# Antibody mutations at the surface of a NifX-family protein

A tyrosine on a beta strand marks this site, with a methionine and an arginine on a nearby strand and a helix running out into a loop beside them. The target was a predicted Fe-Mo cluster-binding protein of the NifX family, from Pseudomonadota, and the binder was an antibody Fv. All structures and binding outcomes described here were computed, not measured.

Target sequence: MKVGSLKIGVSSQNFRTVTGHAGKGRRFMVYETYDGSEIQELERLDLPKEMALHEWNGQGEHPLFELDYLITGGCGEGFVRKMGSRGVMVRATAETDPVTAVKALLSNTLPPAAPHEHDHEHHDGHDHH

Starting design: VH: QVQLQESGPGLVKPSETLSLTCTVSGFSEYLDAVHWVRQAPGKGLEWLGVISESGFKYYNTPFTSRLTISVDTSKNQFSLKLSSVTAADTAVYYCARVIAIVLAHWGQGTLVTVSS VL: EIVLTQSPDFQSVTPKEKVTITCRASQSIVRELHWYQQKPDQSPKLLIKHANKLESGIPSRFSGSGSGTDFTLTINSLEAEDAATYYCQQNYSYPETFGQGTKLEIK

A model of the two together, with the target as the first chain:
Amino acid sequence: MKVGSLKIGVSSQNFRTVTGHAGKGRRFMVYETYDGSEIQELERLDLPKEMALHEWNGQGEHPLFELDYLITGGCGEGFVRKMGSRGVMVRATAETDPVTAVKALLSNTLPPAAPHEHDHEHHDGHDHH
Amino acid sequence: QVQLQESGPGLVKPSETLSLTCTVSGFSEYLDAVHWVRQAPGKGLEWLGVISESGFKYYNTPFTSRLTISVDTSKNQFSLKLSSVTAADTAVYYCARVIAIVLAHWGQGTLVTVSS
Amino acid sequence: EIVLTQSPDFQSVTPKEKVTITCRASQSIVRELHWYQQKPDQSPKLLIKHANKLESGIPSRFSGSGSGTDFTLTINSLEAEDAATYYCQQNYSYPETFGQGTKLEIK
């Protein structure tokens, strides 16, 4: 664990663009910076199937928990809570270029993800019926 | 090394517009984002808003009708205008630059007094 | 809007003592909590970033801890030059907010 640096993951199943579904994803680009003036790409993560966080048994260490930030095209609320409980800040974005997304994060101006369509107007059988 | 310097008039009359400029120098590989923060005498810090060189903006809610923040990327200059000022707007005004997500570099601040 | 509440508002302290200042957020901000020191007539100075990362050039007697909603700044052997007002700040969401400040004075 490096003191004083930031490690930033980008969910990228094709290693070219920012992709969504981070909880099911296995592939992440990883960047490191101390002060944002220089950004170094580190070794990418290409996790085994059982290490996707959705499939992970929850025991011990996980490579994603070494990140400070994770950029993704989208993810579920449970993924955000799991990562946050381990100190990883998740940011969803409409930006599709990994390096552009990292730079926008570093100025804290990353565009939010597009408004999504999974509306969950809560209508649990409270009415109705 | 990044340096920020605020400049503008120290005295502004009530109902007029307060105008400040923040000049940012130093190297950056990404677009700068500058925040404006103020501090009334003897009071705490109050966040006003942010602008980035890409055009991203956000204004704190109480100021959305009176505040305009802008950038001239050719001069690395950031500007703040606050209209319709009252004595409650008397404060030291700071600009601060985001470095790796955090407000790491602050200008020296400039006192603006709103008085008749 | 995320409210940050610091405690105490004021503390009179003796050199060499350990000083603890707390900051509580109205909702989880994970680790996006930063600490600043402000001496009279000076700009705020960044001390701790992301809850527990010491800024370059800051003495090691300063440290930070916490995550979620409860955060602590510790000065492990107070020096006279540490008399100042201390602020926590979050940038988890806009608008960014500061705590109300904690003033430390030397006895």

Numbering runs sequentially along each chain and follows no antibody scheme. Binder residues are labelled heavy or light, and all others belong to the target.

## 1. Heavy positions 31 and 101

Mutating heavy leucine 31 to isoleucine and heavy isoleucine 101 to valine made predicted binding stronger than in the starting design. In CDR-H3, heavy Val101 kept the backbone hydrogen bond with Leu106 and the packing against Tyr69 and Leu106, but gave up Leu6, Leu105 and Asn108. Heavy Ile31 in CDR-H1 grazed Thr100 and Ser107, where leucine had made no lasting contact. These contacts did not readily explain the gain, and both mutations were carried forward.

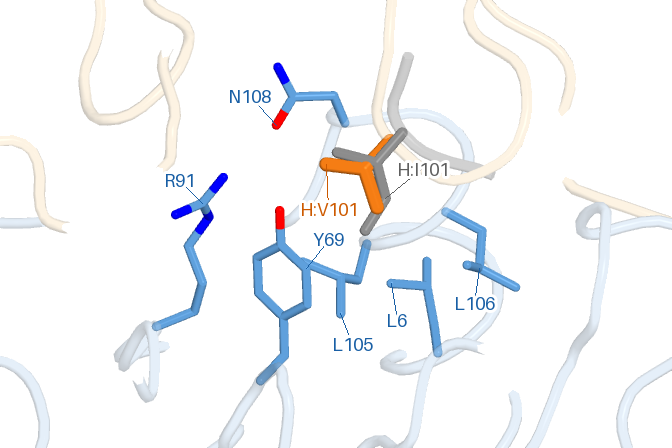
Heavy isoleucine 101 to valine, with the old side chain gray, the new one orange, and target residues including Tyr69 and Leu106 blue. The close-ups each come from a single predicted structure, whose polar contacts are dashed; the text follows the consensus of the predictions, so the two can differ.

## 2. Heavy positions 30 and 31

Heavy tyrosine 30 to threonine and heavy isoleucine 31 to glutamate left predicted affinity about level with the best design so far. Heavy Thr30 still met Gly36 but lost Ser37 and Lys103, while heavy Glu31 only brushed Ser107 and Thr109. This stretch of CDR-H1 appeared tolerant, and neither mutation was kept.

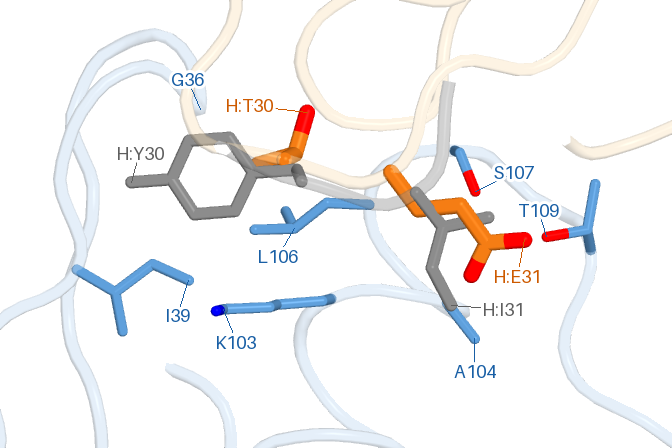
Heavy tyrosine 30 to threonine and heavy isoleucine 31 to glutamate, with target Gly36, Lys103, Ser107 and Thr109.

## 3. Heavy position 101 and light position 54

The mutant combining heavy valine 101 to tyrosine with light leucine 54 to tryptophan was predicted to bind far worse. Heavy Tyr101 preserved the backbone bond to Leu106 and added a hydrogen bond to Arg91, and light Trp54 in CDR-L2 just reached Val3. However, light Val30 lost Gly84 and Gly87, and light Arg31 lost Met89. The larger ring at heavy 101 may have displaced CDR-L1, although the tryptophan could have contributed. Both were discarded.

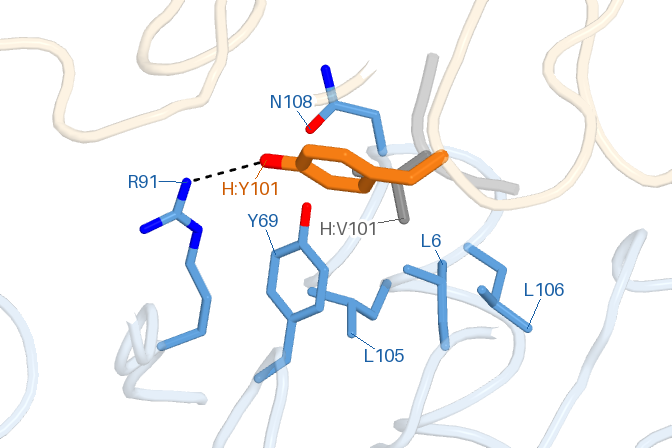
Heavy valine 101 to tyrosine, with target Tyr69, Arg91, Leu105, Leu106 and Asn108.

## 4. Heavy position 98 and light position 32

Predicted affinity fell sharply with heavy valine 98 to glutamine and light glutamate 32 to leucine, and the mutant was dropped. It could not be placed reliably on the target, so only the old contacts offered clues. Heavy Val98 in CDR-H3 had rested against Ser107 and Asn108. Light Glu32 in CDR-L1 had formed a salt bridge with Arg91 and a hydrogen bond to Tyr69. Leucine can make neither, which was a plausible cause, though not an isolated one.

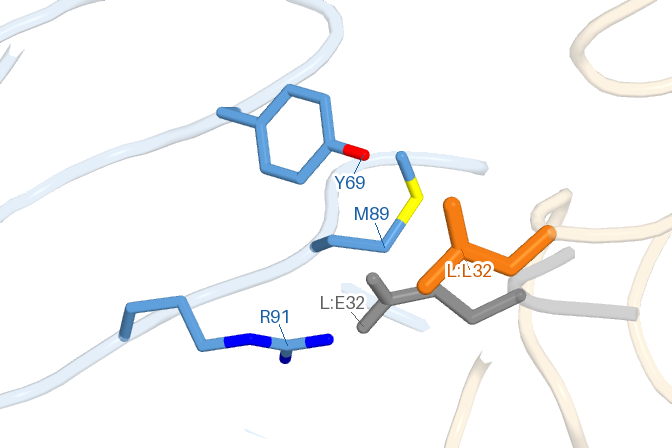
Light glutamate 32 to leucine, with target Tyr69, Met89 and Arg91.

## 5. Heavy positions 30 and 56

The predicted effect of heavy tyrosine 30 to alanine with heavy phenylalanine 56 to valine was roughly neutral. Alanine gave up Gly36, Ser37 and Lys103. In CDR-H2, heavy Val56 only skimmed Thr109, where the ring had covered Thr109 and Pro111. Perhaps in compensation, heavy Val50 and heavy Tyr58 settled against Thr109, and heavy His35 hydrogen-bonded to the Ser107 backbone. The best design so far stood.

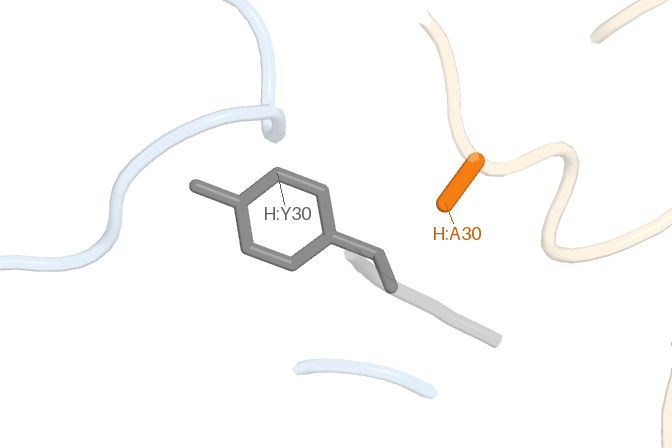
Heavy tyrosine 30 to alanine, with the old binder laid onto the new pose and no target residue near enough to draw.

## 6. Heavy positions 30 and 50

Heavy tyrosine 30 to alanine, now paired with heavy valine 50 to isoleucine, was disfavored by the calculation and not kept. Alanine again made no lasting contact, and heavy Ile50 in CDR-H2 traded a faint touch on Thr109 for one on Asn108. The binder shifted, taking heavy Ser52 and heavy Phe56 off Thr109. Since the alanine had been tolerated in mutant 5, the extra bulk at heavy 50 was the likelier cause.

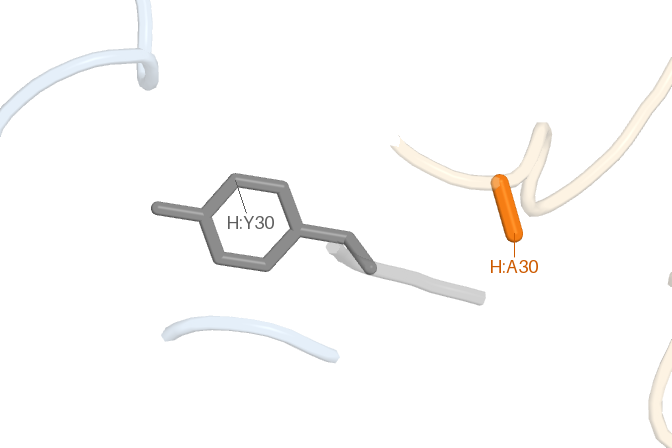
Heavy tyrosine 30 to alanine, with the old binder overlaid on this mutant's pose and no target residue within drawing range.

## 7. Heavy position 56 and light position 92

With heavy phenylalanine 56 to valine and light tyrosine 92 to glutamine, predicted affinity rose. As in mutant 5, heavy Val56 kept only a slight contact with Thr109, while heavy Tyr58 packed there and heavy His35 bonded to the Ser107 backbone. Light Gln92 in CDR-L3 stayed marginal, grazing Arg91, and light Glu32 lost its hydrogen bond to Tyr69. Removing the rings may have let their neighbors seat better, but valine had brought no net gain in its earlier pairing. The two mutations went forward together.

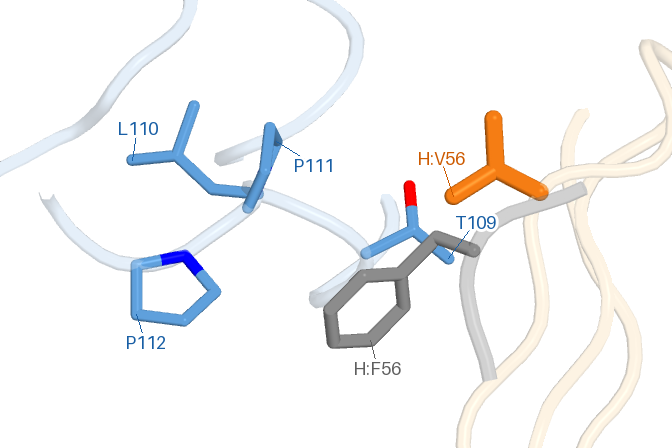
Heavy phenylalanine 56 to valine, with the target loop from Thr109 to Pro112.

## 8. Heavy positions 30 and 100

Predicted binding hardly changed with heavy tyrosine 30 to alanine and heavy alanine 100 to leucine. Heavy Leu100 in CDR-H3 extended beyond Asp35 to Leu6 and Tyr34. Meanwhile heavy Ala30 lost Gly36 and Ser37, heavy Ile99 left Asp35, and heavy Tyr58 left Thr109. The gains and losses may have cancelled, and the mutant was set aside.

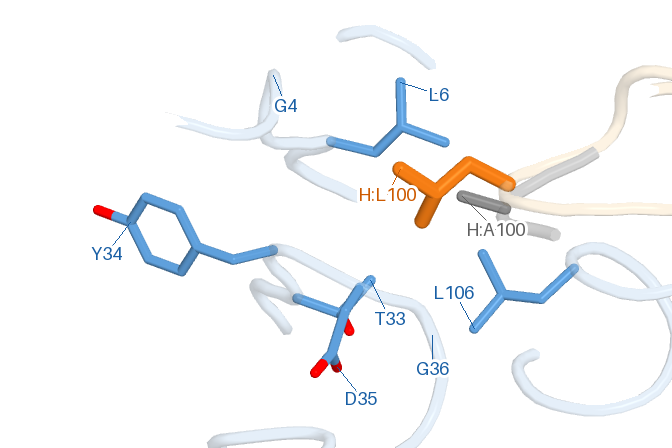
Heavy alanine 100 to leucine, with target Leu6, Tyr34 and Asp35.

## 9. Light positions 31 and 32

Light arginine 31 to histidine and light glutamate 32 to leucine had a strongly negative predicted effect and were not retained. Light His31 still bonded to the Gly87 backbone, and light Leu32 still lay against Tyr69 and Met89. Their respective salt bridges to Asp68 and Arg91 were gone, however, and the pose moved. A new bridge from light Lys53 to Asp68 did not rescue the mutant, suggesting that this patch needed complementary charge from CDR-L1 as well as packing.

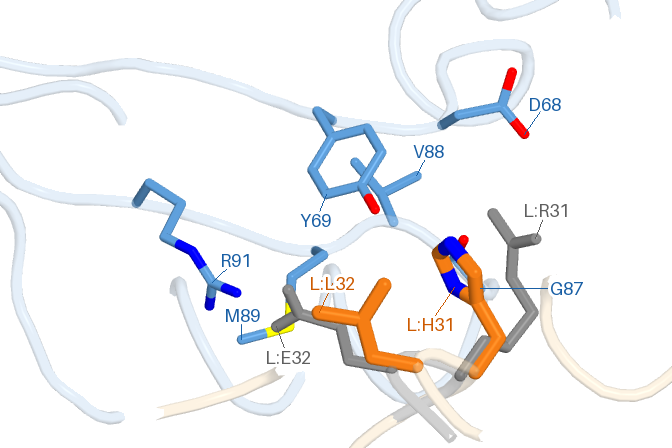
Light arginine 31 to histidine and light glutamate 32 to leucine, with target Asp68, Tyr69, Met89 and Arg91.

## 10. Heavy position 30 and light position 96

The calculation was about indifferent to heavy tyrosine 30 to phenylalanine with light glutamate 96 to aspartate. Heavy Phe30 drew away from Gly36 and Ser37, while light Asp96 in CDR-L3 maintained the hydrogen bond to Asn108. Either acid seemed long enough to reach that amide. The best design so far was unchanged.

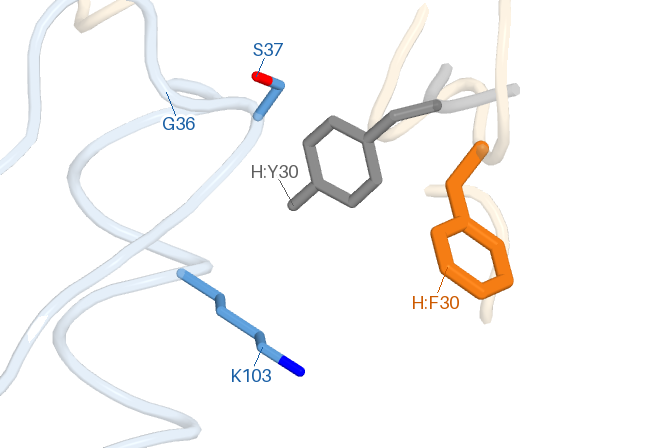
Heavy tyrosine 30 to phenylalanine, with target Gly36, Ser37 and Lys103.

## 11. Heavy position 29 and light position 32

The mutant carrying heavy glutamate 29 to histidine and light glutamate 32 to aspartate was predicted to bind better. Light Asp32 held the Arg91 salt bridge and the Met89 contact, and it hydrogen-bonded to Tyr69 where glutamate had been only packing. The shorter acid may have positioned its carboxylate better between the two polar partners. Heavy 29 in CDR-H1 had no persistent contact in either form, though an indirect effect remained possible. Both mutations joined the best design so far.

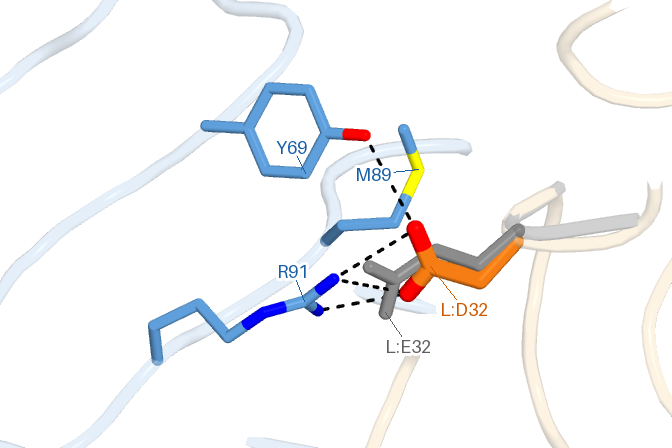
Light glutamate 32 to aspartate, with target Tyr69, Met89 and Arg91.

## 12. Heavy position 100 and light position 94

Heavy alanine 100 to tryptophan with light tyrosine 94 to valine gave weaker predicted binding. Heavy Trp100 added contacts with Gly4, Ser5 and Leu6, but light Val94 in CDR-L3 lost hold of the target. The tyrosine had hydrogen-bonded to the backbone of Asn108, Thr109 and Leu110 and leaned on Thr109 and Pro112. Losing that grip probably outweighed the added packing, and the pair was dropped.

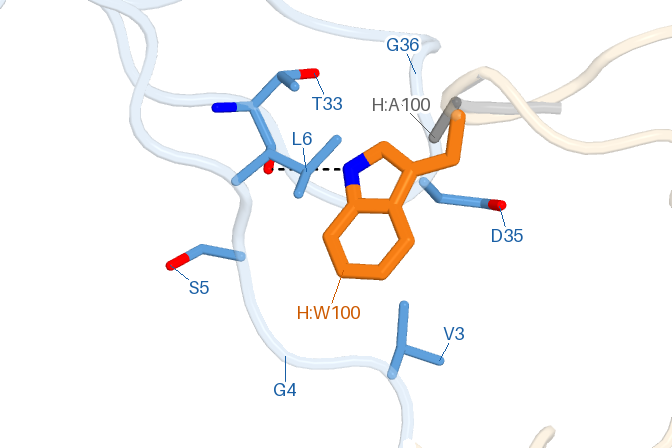
Heavy alanine 100 to tryptophan, with target Gly4, Ser5, Leu6 and Asp35.

## 13. Heavy position 32 and light position 91

Heavy aspartate 32 to histidine and light asparagine 91 to tyrosine were heavily disfavored by the calculation. Heavy His32 in CDR-H1 reached Leu106 as well as Ser107. Light Tyr91 in CDR-L3 met Met89 but lost the hydrogen bond from its backbone to Arg91. The binder moved, separating heavy Ser52 from Thr109 and heavy Tyr58 from Pro112. Either larger side chain might have crowded the interface, and neither was kept.

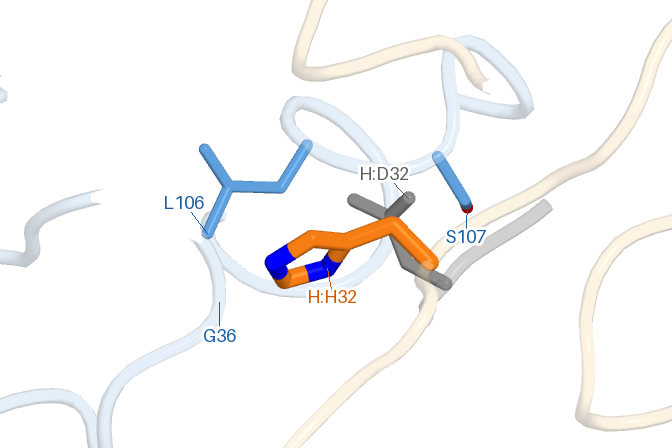
Heavy aspartate 32 to histidine, with the old binder laid onto the new pose beside target Gly36, Leu106 and Ser107.

## 14. Heavy position 98 and light position 94

Predicted affinity held roughly steady with heavy valine 98 to leucine and light tyrosine 94 to histidine. Heavy Leu98 added Asn108 to its Ser107 contact. Light His94 covered less of the loop than tyrosine but, unlike valine, still bonded to the Asn108 backbone. A polar ring may therefore have been enough there, although the mutant was not carried forward.

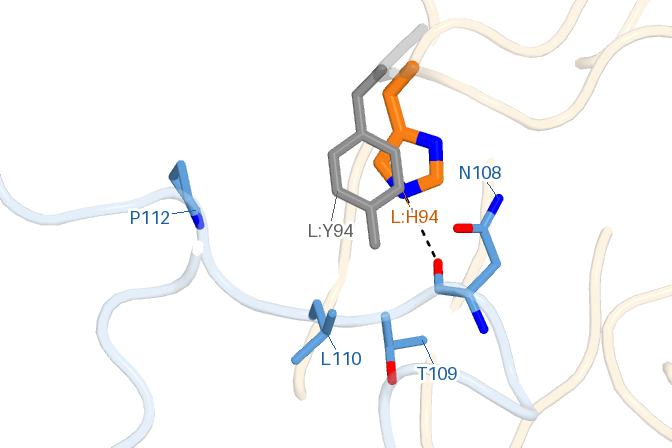
Light tyrosine 94 to histidine, with target Asn108, Thr109, Leu110 and Pro112.

## 15. Heavy position 58 and light position 29

After heavy tyrosine 58 to leucine and light isoleucine 29 to arginine, predicted binding was much weaker. Heavy Leu58 in CDR-H2 kept Thr109 but lost Pro112. In CDR-L1, where isoleucine had only brushed Met89, light Arg29 pressed against Val80 and Arg81, and light Val30 came off Gly84 and Gly87. Repulsion between the arginines was a likely contributor, alongside the lost packing. The mutant was discarded.

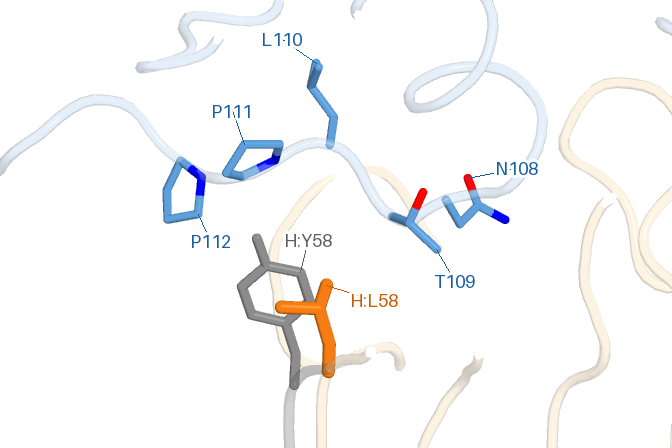
Heavy tyrosine 58 to leucine, with the target loop from Asn108 to Pro112.

## The overall best design and what the target wanted

Mutant 11 was the overall best, with a confidently modelled interface and far stronger predicted binding than the start. Its new residues were heavy His29, heavy Ile31, heavy Val56, heavy Val101, light Asp32 and light Gln92.

Final design: VH: QVQLQESGPGLVKPSETLSLTCTVSGFSHYIDAVHWVRQAPGKGLEWLGVISESGVKYYNTPFTSRLTISVDTSKNQFSLKLSSVTAADTAVYYCARVIAVVLAHWGQGTLVTVSS VL: EIVLTQSPDFQSVTPKEKVTITCRASQSIVRDLHWYQQKPDQSPKLLIKHANKLESGIPSRFSGSGSGTDFTLTINSLEAEDAATYYCQQNQSYPETFGQGTKLEIK

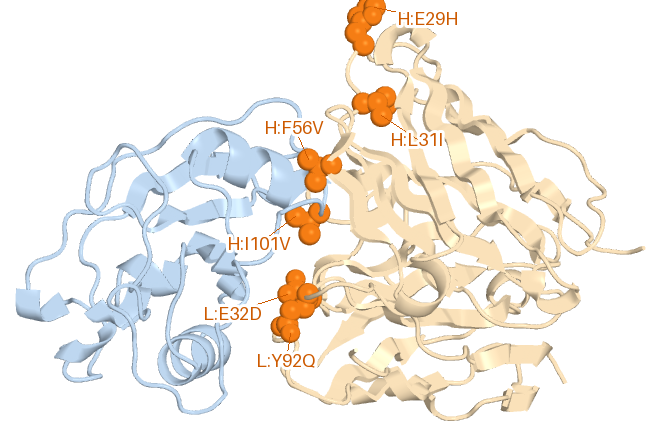
The whole final complex, with the target pale blue, the binder pale orange and side chains that differ from the start as orange spheres.

Because mutations came in pairs, preferences at single positions remained inferences. The predictions favored matched charges around Tyr69 and Met89: light Arg31 opposite Asp68, and an acid at light 32, preferably aspartate, opposite Arg91. Light Val30 and light His50 supplied the surrounding packing. At the helix end, the calculation favored a compact valine at heavy 101, bonded through its backbone to Leu106. From Ser107 to Pro112, it favored hydrogen-bonding side chains, namely tyrosine or histidine at light 94, either acid at light 96 and heavy His35, with heavy Tyr58 lying against the loop.

Heavy 30 tolerated several side chains, and extra bulk at heavy 100 brought no evident gain. The predictions argued against leucine at light 32, valine at light 94, a positive charge beside Arg81, and larger side chains at heavy 32, heavy 50, heavy 101 or light 91.